Client: My target is the C-terminal sensor domain of a DeoR-like transcriptional repressor from Streptomyces: MPPDEGTARLERRTFDRVFLGADGVTAEDGICEADIRQTRLKELMTRRSDRVYLLVHAAKIGRRPFHAWAPMPPKWTLVTDDSATDADLDPFRAKGIDVVVTDENGDDISGRRS

My starting design is a 91-residue minibinder: DKKEKKDAKPVFVVPFGGALNVLAQIDDSEKMRRMLKYVFFDVLKEELKKKGKASDEEKEELENFKKRGGLEFKEIFEFFIDILKKIKKKQ

Structure prediction before any mutation:
């Protein structure tokens, strides 16, 4: 499937950092989107970025709501809210993915929630 | 329908030092805005460290970014970009 016009422009660039959302995420499959064009755009952006951040609500972790997926690069950061459990997050930690859990003030509490 | 036309989330592409910081479609919610502020604050800290010595003004702006509540998604992004540009500005 050919890329849309936005995707084609991004193929000519590299990025310092990309900040993404998703409809679902798993450690094994990467990120899930309702729209396959979004998965292609996000895969392109992550492939060409030095630093990759995924920001998702805890409720989206471990979820497979749709069938369109983009793999994530080997190194990235998962940022989520403080309703995420260790069961949600441990598969990512096991793969060496950086995990950040933020509280109501936006402070990182991932080291304090053992 | 109208929902499909309004379902587009902002994608921000900001040129910065020969590379881009890209913000691809993030849900706008209170929890998401908190997560975004954390990540942007972390980025600003990292860029200040790369620059070396942070001025008193730069430290104050970073603290204000951290403390400033009640911002909408676009306002958080604009505040982040404004500070980032100041950090990268040549003296």
């Amino acid at each position: 499937m050919p890329p849309d016009e936005g995707t084609a422009r991004l193929e000519r660039r590299t990025f310092d950092r990309v900040f993404l959302g998703a409809d679902g995420v798993t450690a094994e499959d990467g990120i899930c989107e309702a729209d396959i064009r979004q998965t292609r755009l996000k895969e392109l952006m992550t492939r060409r970025s030095d630093r990759v951040y995924l920001l998702v609500h805890a409720a989206k972790i471990g979820r497979r709501p749709f069938h369109a997926w983009a793999p994530m690069p080997p190194k990235w950061t998962l940022v989520t809210d403080d309703s995420a459990t260790d069961a949600d997050l441990d598969p990512f930690r096991a793969k060496g993915i950086d995990v950040v859990v933020t509280d109501e003030n936006g402070d990182d509490i991932s080291g304090r929630r053992s | 329908d109208k929902k499909e036309k309004k379902d587009a989330k902002p994608v921000f592409v900001v040129p910065f030092g020969g590379a881009l910081n890209v913000l691809a479609q993030i849900d706008d919610s209170e929890k998401m805005r908190r997560m975004l502020k954390y990540v942007f604050f972390d980025v600003l800290k990292e860029e200040l460290k790369k620059k070396g010595k942070a001025s008193d003004e730069e430290k104050e702006e970073l603290e204000n970014f951290k403390k400033r509540g009640g911002l909408e998604f676009k306002e958080i992004f604009e505040f982040f970009i404004d500070i980032l540009k100041k950090i990268k500005k040549k003296q």

Where does it sit?

Consultant: Its second strand pairs with the target strand around Phe19, while its first helix lies across target Tyr53, Leu55 and Val79. None of these binders has been made or tested; structures and binding effects alike are predictions.

Client: How does binding shift, if at all, with A24I and D42K?

Consultant: It is predicted to shift upward, so this candidate becomes the working design. Binder Ala24, on the pairing strand, touches target Met45. Isoleucine also reaches target Val18, Leu41 and Lys42, plausibly burying more nonpolar surface. Binder position 42 has no steady contact before or after, though the two replacements aren't separated.

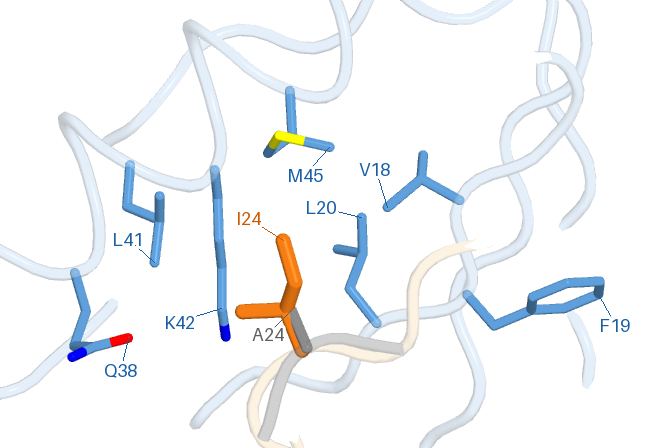
A24I beside target Val18, Leu41, Lys42 and Met45, with the old side chain gray, the new one orange and target residues blue. These views use one predicted model apiece and draw its polar contacts as dashes; a bond that most other predictions lack is treated as absent in the text.

Client: I'm tempted to drop the candidate with A8N, L48A and K66R. Would I miss a better binder?

Consultant: No, drop it; predicted binding declines. Binder Lys66, on the second helix, forms a salt bridge with target Asp107 that arginine fails to keep despite its matching charge. That loss may contribute. The other two positions stay off the target.

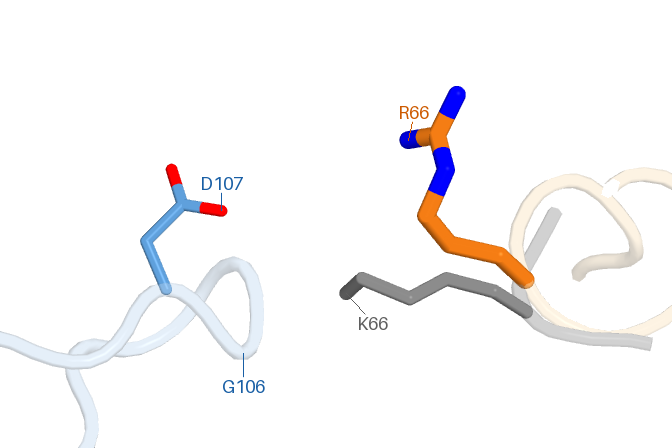
K66R with target Gly106 and Asp107.

Client: How would F12L with I24V change the interaction?

Consultant: It likely wouldn't change it in the model, so the working design stays. Binder Val24 keeps the backbone hydrogen bonds to target Phe19 and Gly21, and trades target Val18 and Leu41 for Leu20. A smaller nonpolar group seems adequate. Binder position 12 makes no lasting contact either way.

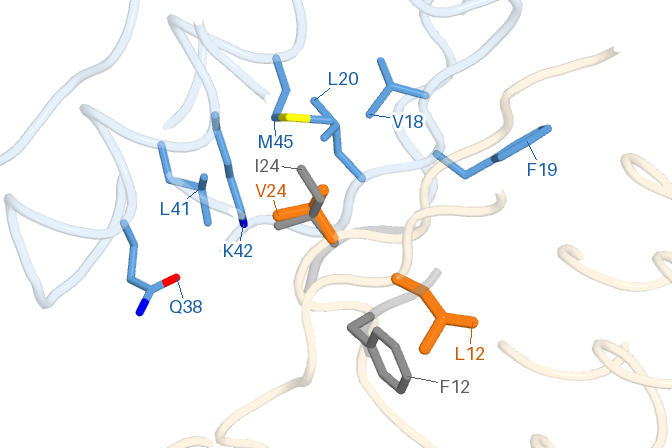
I24V and F12L, shown with target Val18, Leu20, Leu41 and Met45.

Client: Consider A19N, I24W and R34S. Do they raise, lower or preserve binding?

Consultant: They are predicted to preserve it, and aren't carried forward. Binder Trp24 lies against target Leu20, Leu41, Lys42 and Met45, suggesting room for bulk. On the first helix, Ser34 loses arginine's hydrogen bond to the target Glu104 backbone, at no evident net cost. Binder position 19 still only grazes target Asp16.

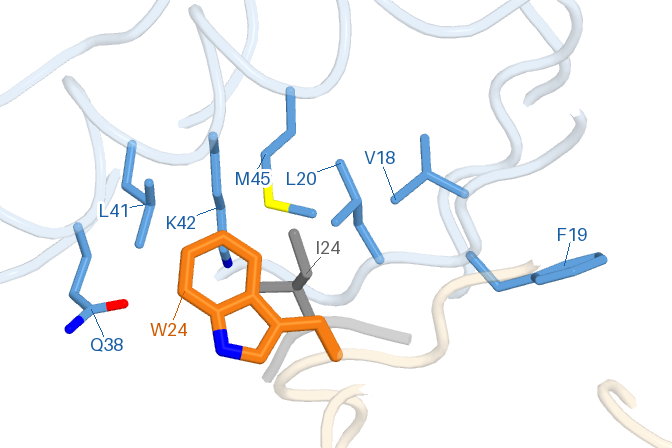
I24W among target Leu20, Leu41, Lys42 and Met45.

Client: Can you tell me how binding shifts with I24V and Q25N?

Consultant: Predicted binding doesn't shift, so we keep the working design. Both binder positions lose their backbone hydrogen bonds and side-chain packing, with Val24 just brushing target Phe19, and Asn25 target Gly21 and Ala22. The contacts don't explain why this costs so little.

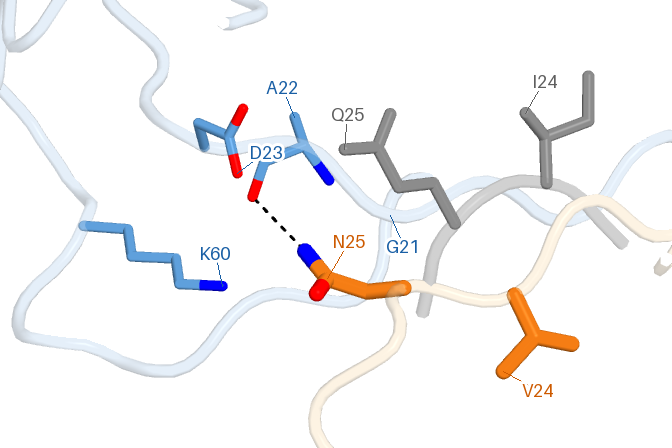
I24V and Q25N near target Gly21 and Ala22, with the old binder laid onto the new pose.

Client: Would skipping V13A, L20A and Y38L mean missing a better binder?

Consultant: Yes, keep that candidate; it is predicted to bind better and becomes the working design. On the first helix, Leu38 gives up tyrosine's hydrogen bond to target Asp108 but nestles against Thr102, Asp107 and Asp108, while binder Lys42 now reaches target Val100. Binder Ala20 loses leucine's contact with target Phe15, and position 13 stays clear. The helix may seat better, but no single replacement can take the credit.

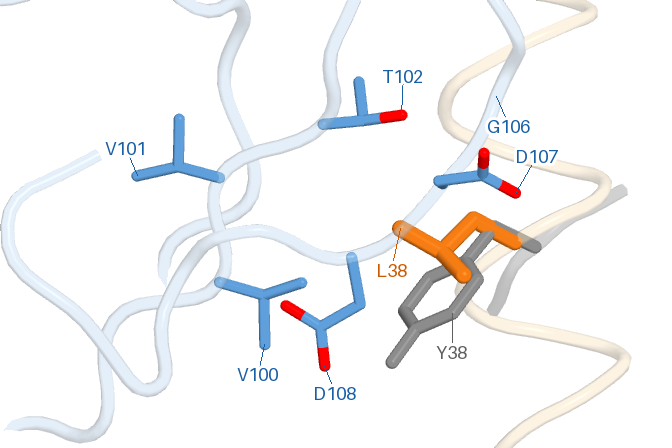
Y38L near target Val100, Thr102, Asp107 and Asp108.

Client: What would K31S, L36E and F80M do to the interaction?

Consultant: They are predicted to weaken it severely, leaving no reliable pose, so we discard them. In the working design, binder Lys31 pairs with target Asp81 and Leu36 rests on target Leu55. Removing a salt bridge and putting charge against a nonpolar surface could both hurt. Binder Phe80 is away from the interface.

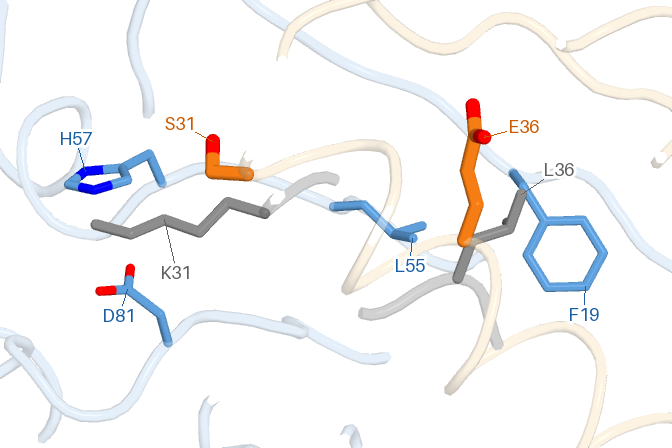
L36E and K31S with target Leu55, His57 and Asp81.

Client: Take N21I with E61K. Is binding raised, lowered or preserved?

Consultant: Preserved, by prediction, and the working design stands. Binder Asn21 hydrogen-bonds through the backbone with target Asp16 and Arg17. Isoleucine instead leans on target Asp16 and Phe19, while binder Ala20 picks up a backbone bond to Asp16, perhaps compensating. Binder position 61 remains out of contact.

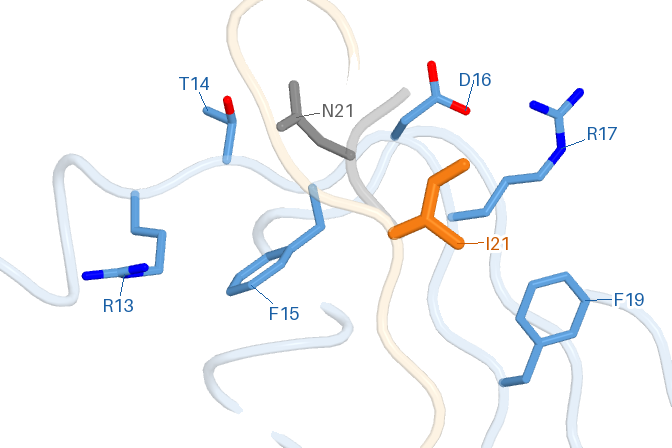
N21I beside target Asp16, Arg17 and Phe19.

Client: Does binding shift with Q25G and G69E?

Consultant: It shifts upward in the prediction, making this the working design. Binder Gln25, just past the pairing strand, hydrogen-bonds to target Phe19, Gly21 and Gln38; glycine merely skims Gly21. However, binder Val11, Ala13 and Phe16 now settle on target Gln38, Leu41 and Phe19, respectively. Removing the side chain may make room for that segment, although G69E, which makes no steady contact, could also contribute.

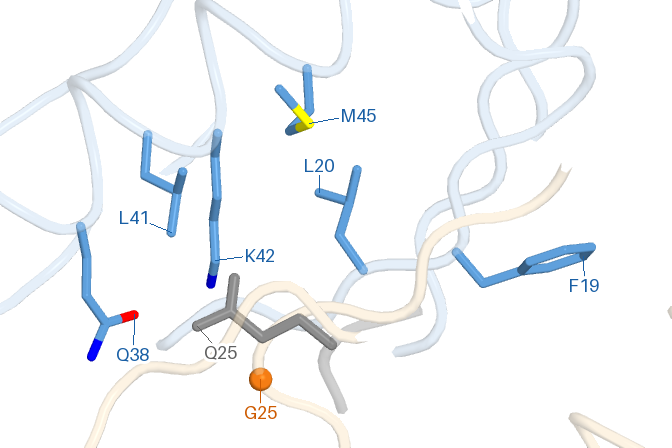
Q25G with target Phe19, Gln38 and Leu41.

Client: I might cut the candidate with A13F, I26A and L36V. Would I lose a better binder?

Consultant: No; binding is expected to decline. Binder Ile26 spans target Phe19, Leu20 and Leu55, a nonpolar patch that alanine cannot reach. Binder Phe13 also loses alanine's contact with target Leu41, while Val36 stays on target Leu55. Lost packing is a plausible cause.

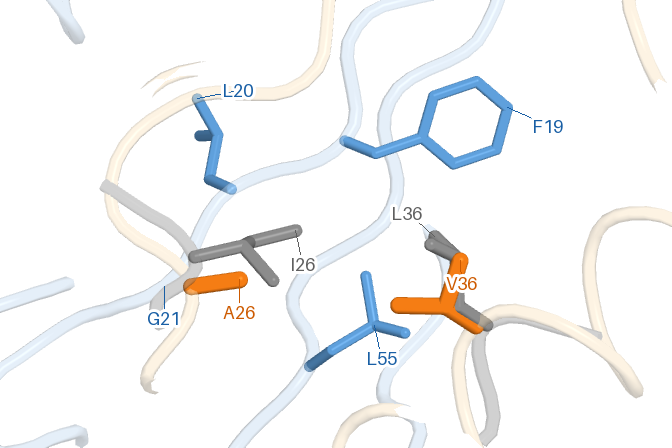
I26A and L36V near target Phe19, Leu20 and Leu55.

Client: How would M35T and K66L change the interaction?

Consultant: They would weaken it, the model suggests, so both stay out. Binder Met35 stretches from the first helix to target Val56, His57, Val79 and Thr80, whereas the short threonine meets only Leu55. Binder Leu66 loses lysine's bonds to target Gly106 and Asp107. Either loss could matter.

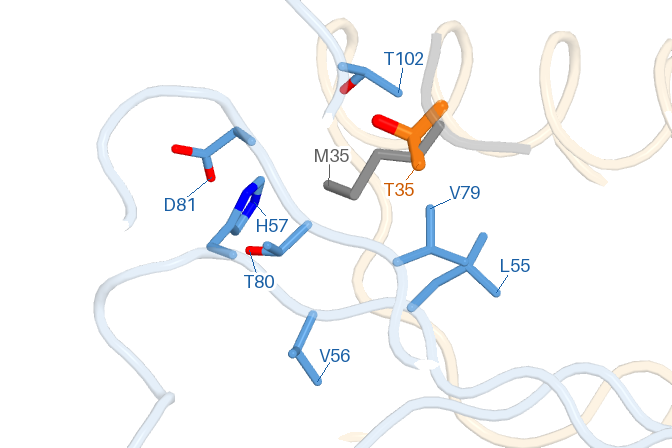
M35T among target Leu55, Val56, His57, Val79 and Thr80.

Client: Consider L23I, R34I and F40Q. Do they raise, lower or preserve binding?

Consultant: They lower predicted binding sharply, and no dependable pose emerges, so we pass. Binder Phe40 normally sits on target Phe19, an aromatic pairing that polar glutamine cannot reproduce. Binder Arg34 lies along target Glu104 and Gly106, and Leu23 hardly meets Phe19. I suspect F40Q, but it isn't isolated.

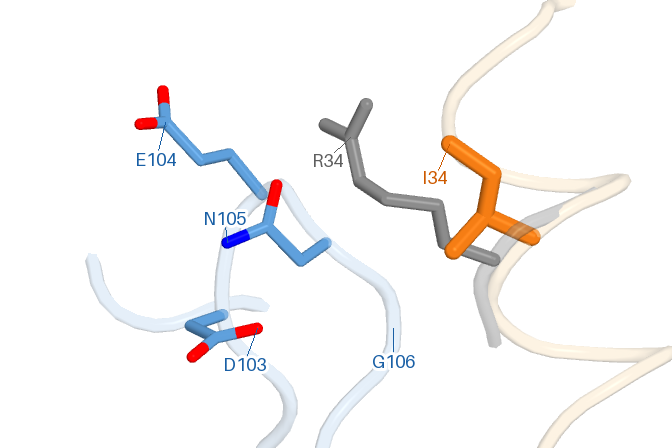
R34I beside target Glu104 and Gly106.

Client: What shift, if any, comes with V14E and R33K?

Consultant: No real shift is predicted, so neither is adopted. Binder position 14, previously out of contact, gains a salt bridge to target Arg13. Binder Val11, Ala13 and Phe16 lose their contacts, possibly cancelling the benefit. Binder position 33 stays off the target.

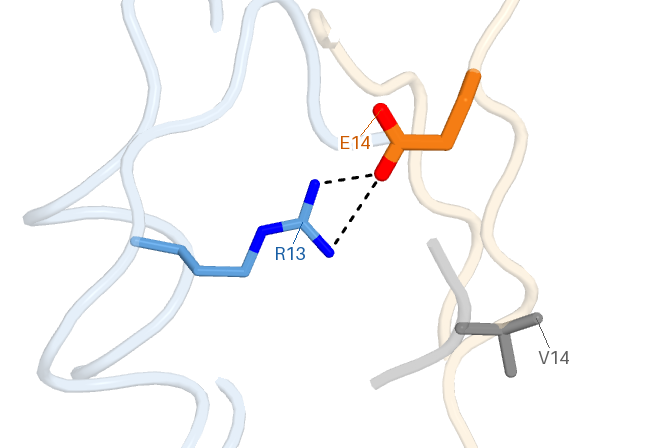
V14E with target Arg13, the old binder laid onto the new pose.

Client: If I leave out A8N with V14E, am I missing a better binder?

Consultant: No, it is predicted to bind about the same. Binder Asn8 reaches target Gln38, which alanine doesn't, and Glu14 again pairs with target Arg13. The same three neighbouring contacts disappear, suggesting this segment can rest in several comparable ways.

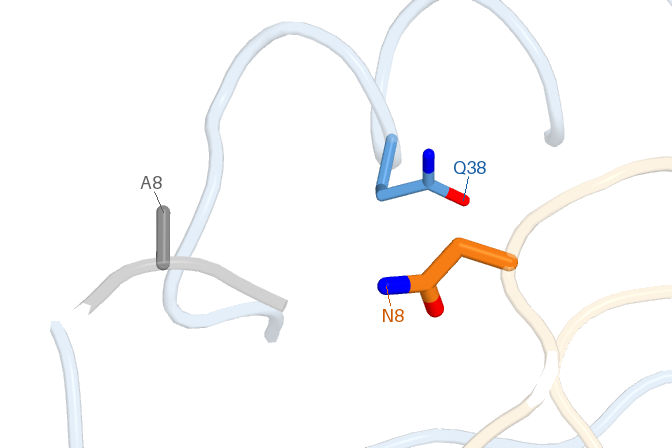
A8N with target Gln38, the old binder laid onto the new pose.

Client: How would L23W, M35L and K42F affect the interaction?

Consultant: The predicted interaction weakens, so the working design remains. Binder Trp23 gains packing on target Phe19, but Phe42, though still on target Val100, loses lysine's salt bridge to Asp108. Binder Leu35 picks up target Leu55 while letting go of His57 and Val79. Those losses may outweigh the gains.

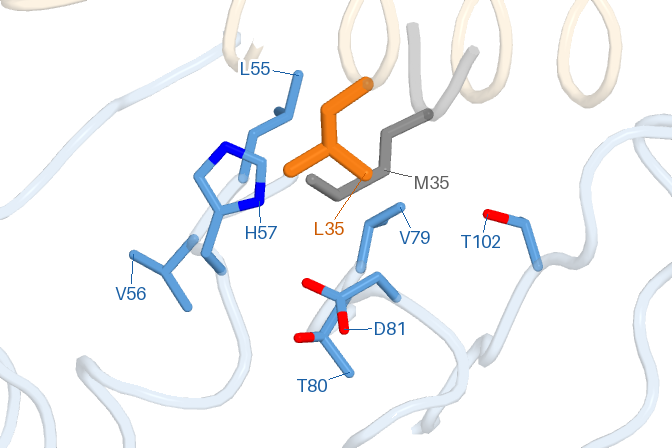
M35L among target Leu55, Val56, His57, Val79 and Thr80.

Client: And F40W with E47S: do they raise, lower or preserve binding?

Consultant: They lower it greatly in the prediction, so we reject them. Binder Trp40 still touches target Phe19, but its larger ring may fit poorly. Further along the helix, Ser47 cannot keep glutamate's salt bridge to target Arg17. The two effects can't be separated.

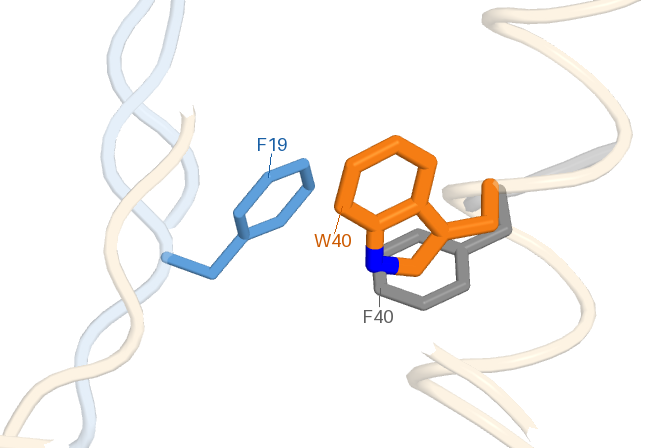
F40W against target Phe19.

Client: Could you tell me how binding shifts with M35L and V39L?

Consultant: It is expected to shift downward. Binder Leu35 keeps only target Thr80 of methionine's partners and adds Thr102. Binder Leu39 retains valine's contacts with target Phe19, Tyr53 and Val79 and adds Leu55, but binder Ile26 loses that residue, perhaps through crowding. Every candidate replacing Met35 fares worse, always with other changes, hinting that its long, flexible side chain suits this surface.

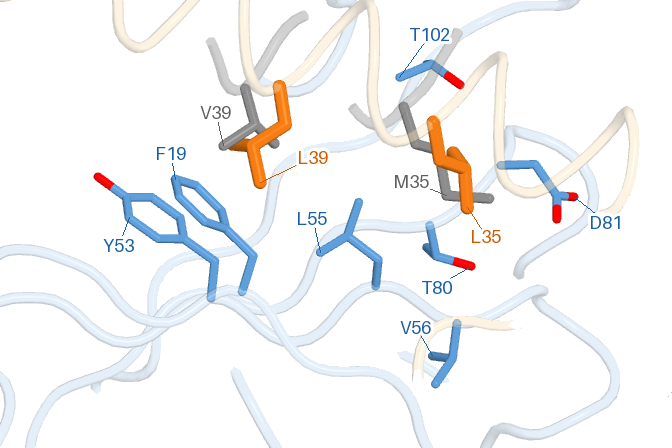
M35L and V39L with target Phe19, Tyr53, Leu55 and Thr80.

Client: Which design comes out best overall?

Consultant: The working design, carrying V13A, L20A, A24I, Q25G, Y38L, D42K and G69E. It is predicted to bind far better than the start, with a confidently modelled interface: DKKEKKDAKPVFAVPFGGAANVLIGIDDSEKMRRMLKLVFFKVLKEELKKKGKASDEEKEELENFKKREGLEFKEIFEFFIDILKKIKKKQ

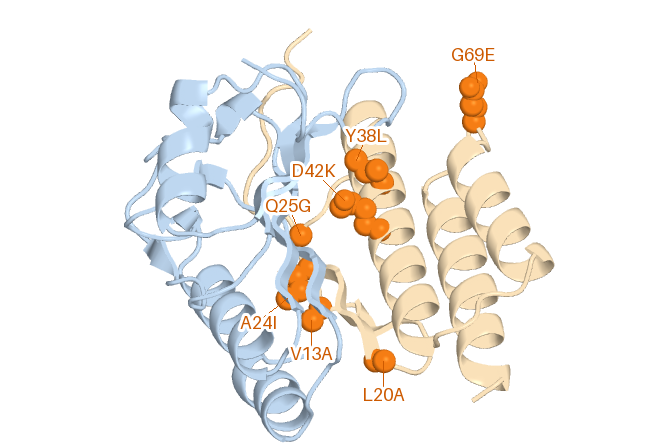
The final complex, with the target pale blue, the binder pale orange and side chains that differ from the start as orange spheres.

Client: So what does this target want from a binder?

Consultant: The predictions favor a strand paired with target Asp16 to Gly21, with binder Val22 and a sizeable nonpolar residue at 24 against target Met45. Isoleucine, valine and tryptophan fare similarly there. Glycine at 25 and leucine at 38 belong to favorable combinations.

They also favor nonpolar cover over target Phe19, Tyr53, Leu55 and Val79, supplied by binder Ile26, Met35, Leu36, Val39 and Phe40. Around it, binder Lys31, Lys42 and Lys66 meet target Asp81, Asp108 and Asp107, respectively, while binder Glu46 and Glu47 meet target Arg51 and Arg17.

Avoid shrinking Ile26, swapping Met35 or Phe40, putting charge at 36, or giving up the salt bridges at 31, 42, 47 and 66. Each warning is an inference from combined replacements, and extra contacts alone don't guarantee better predicted binding.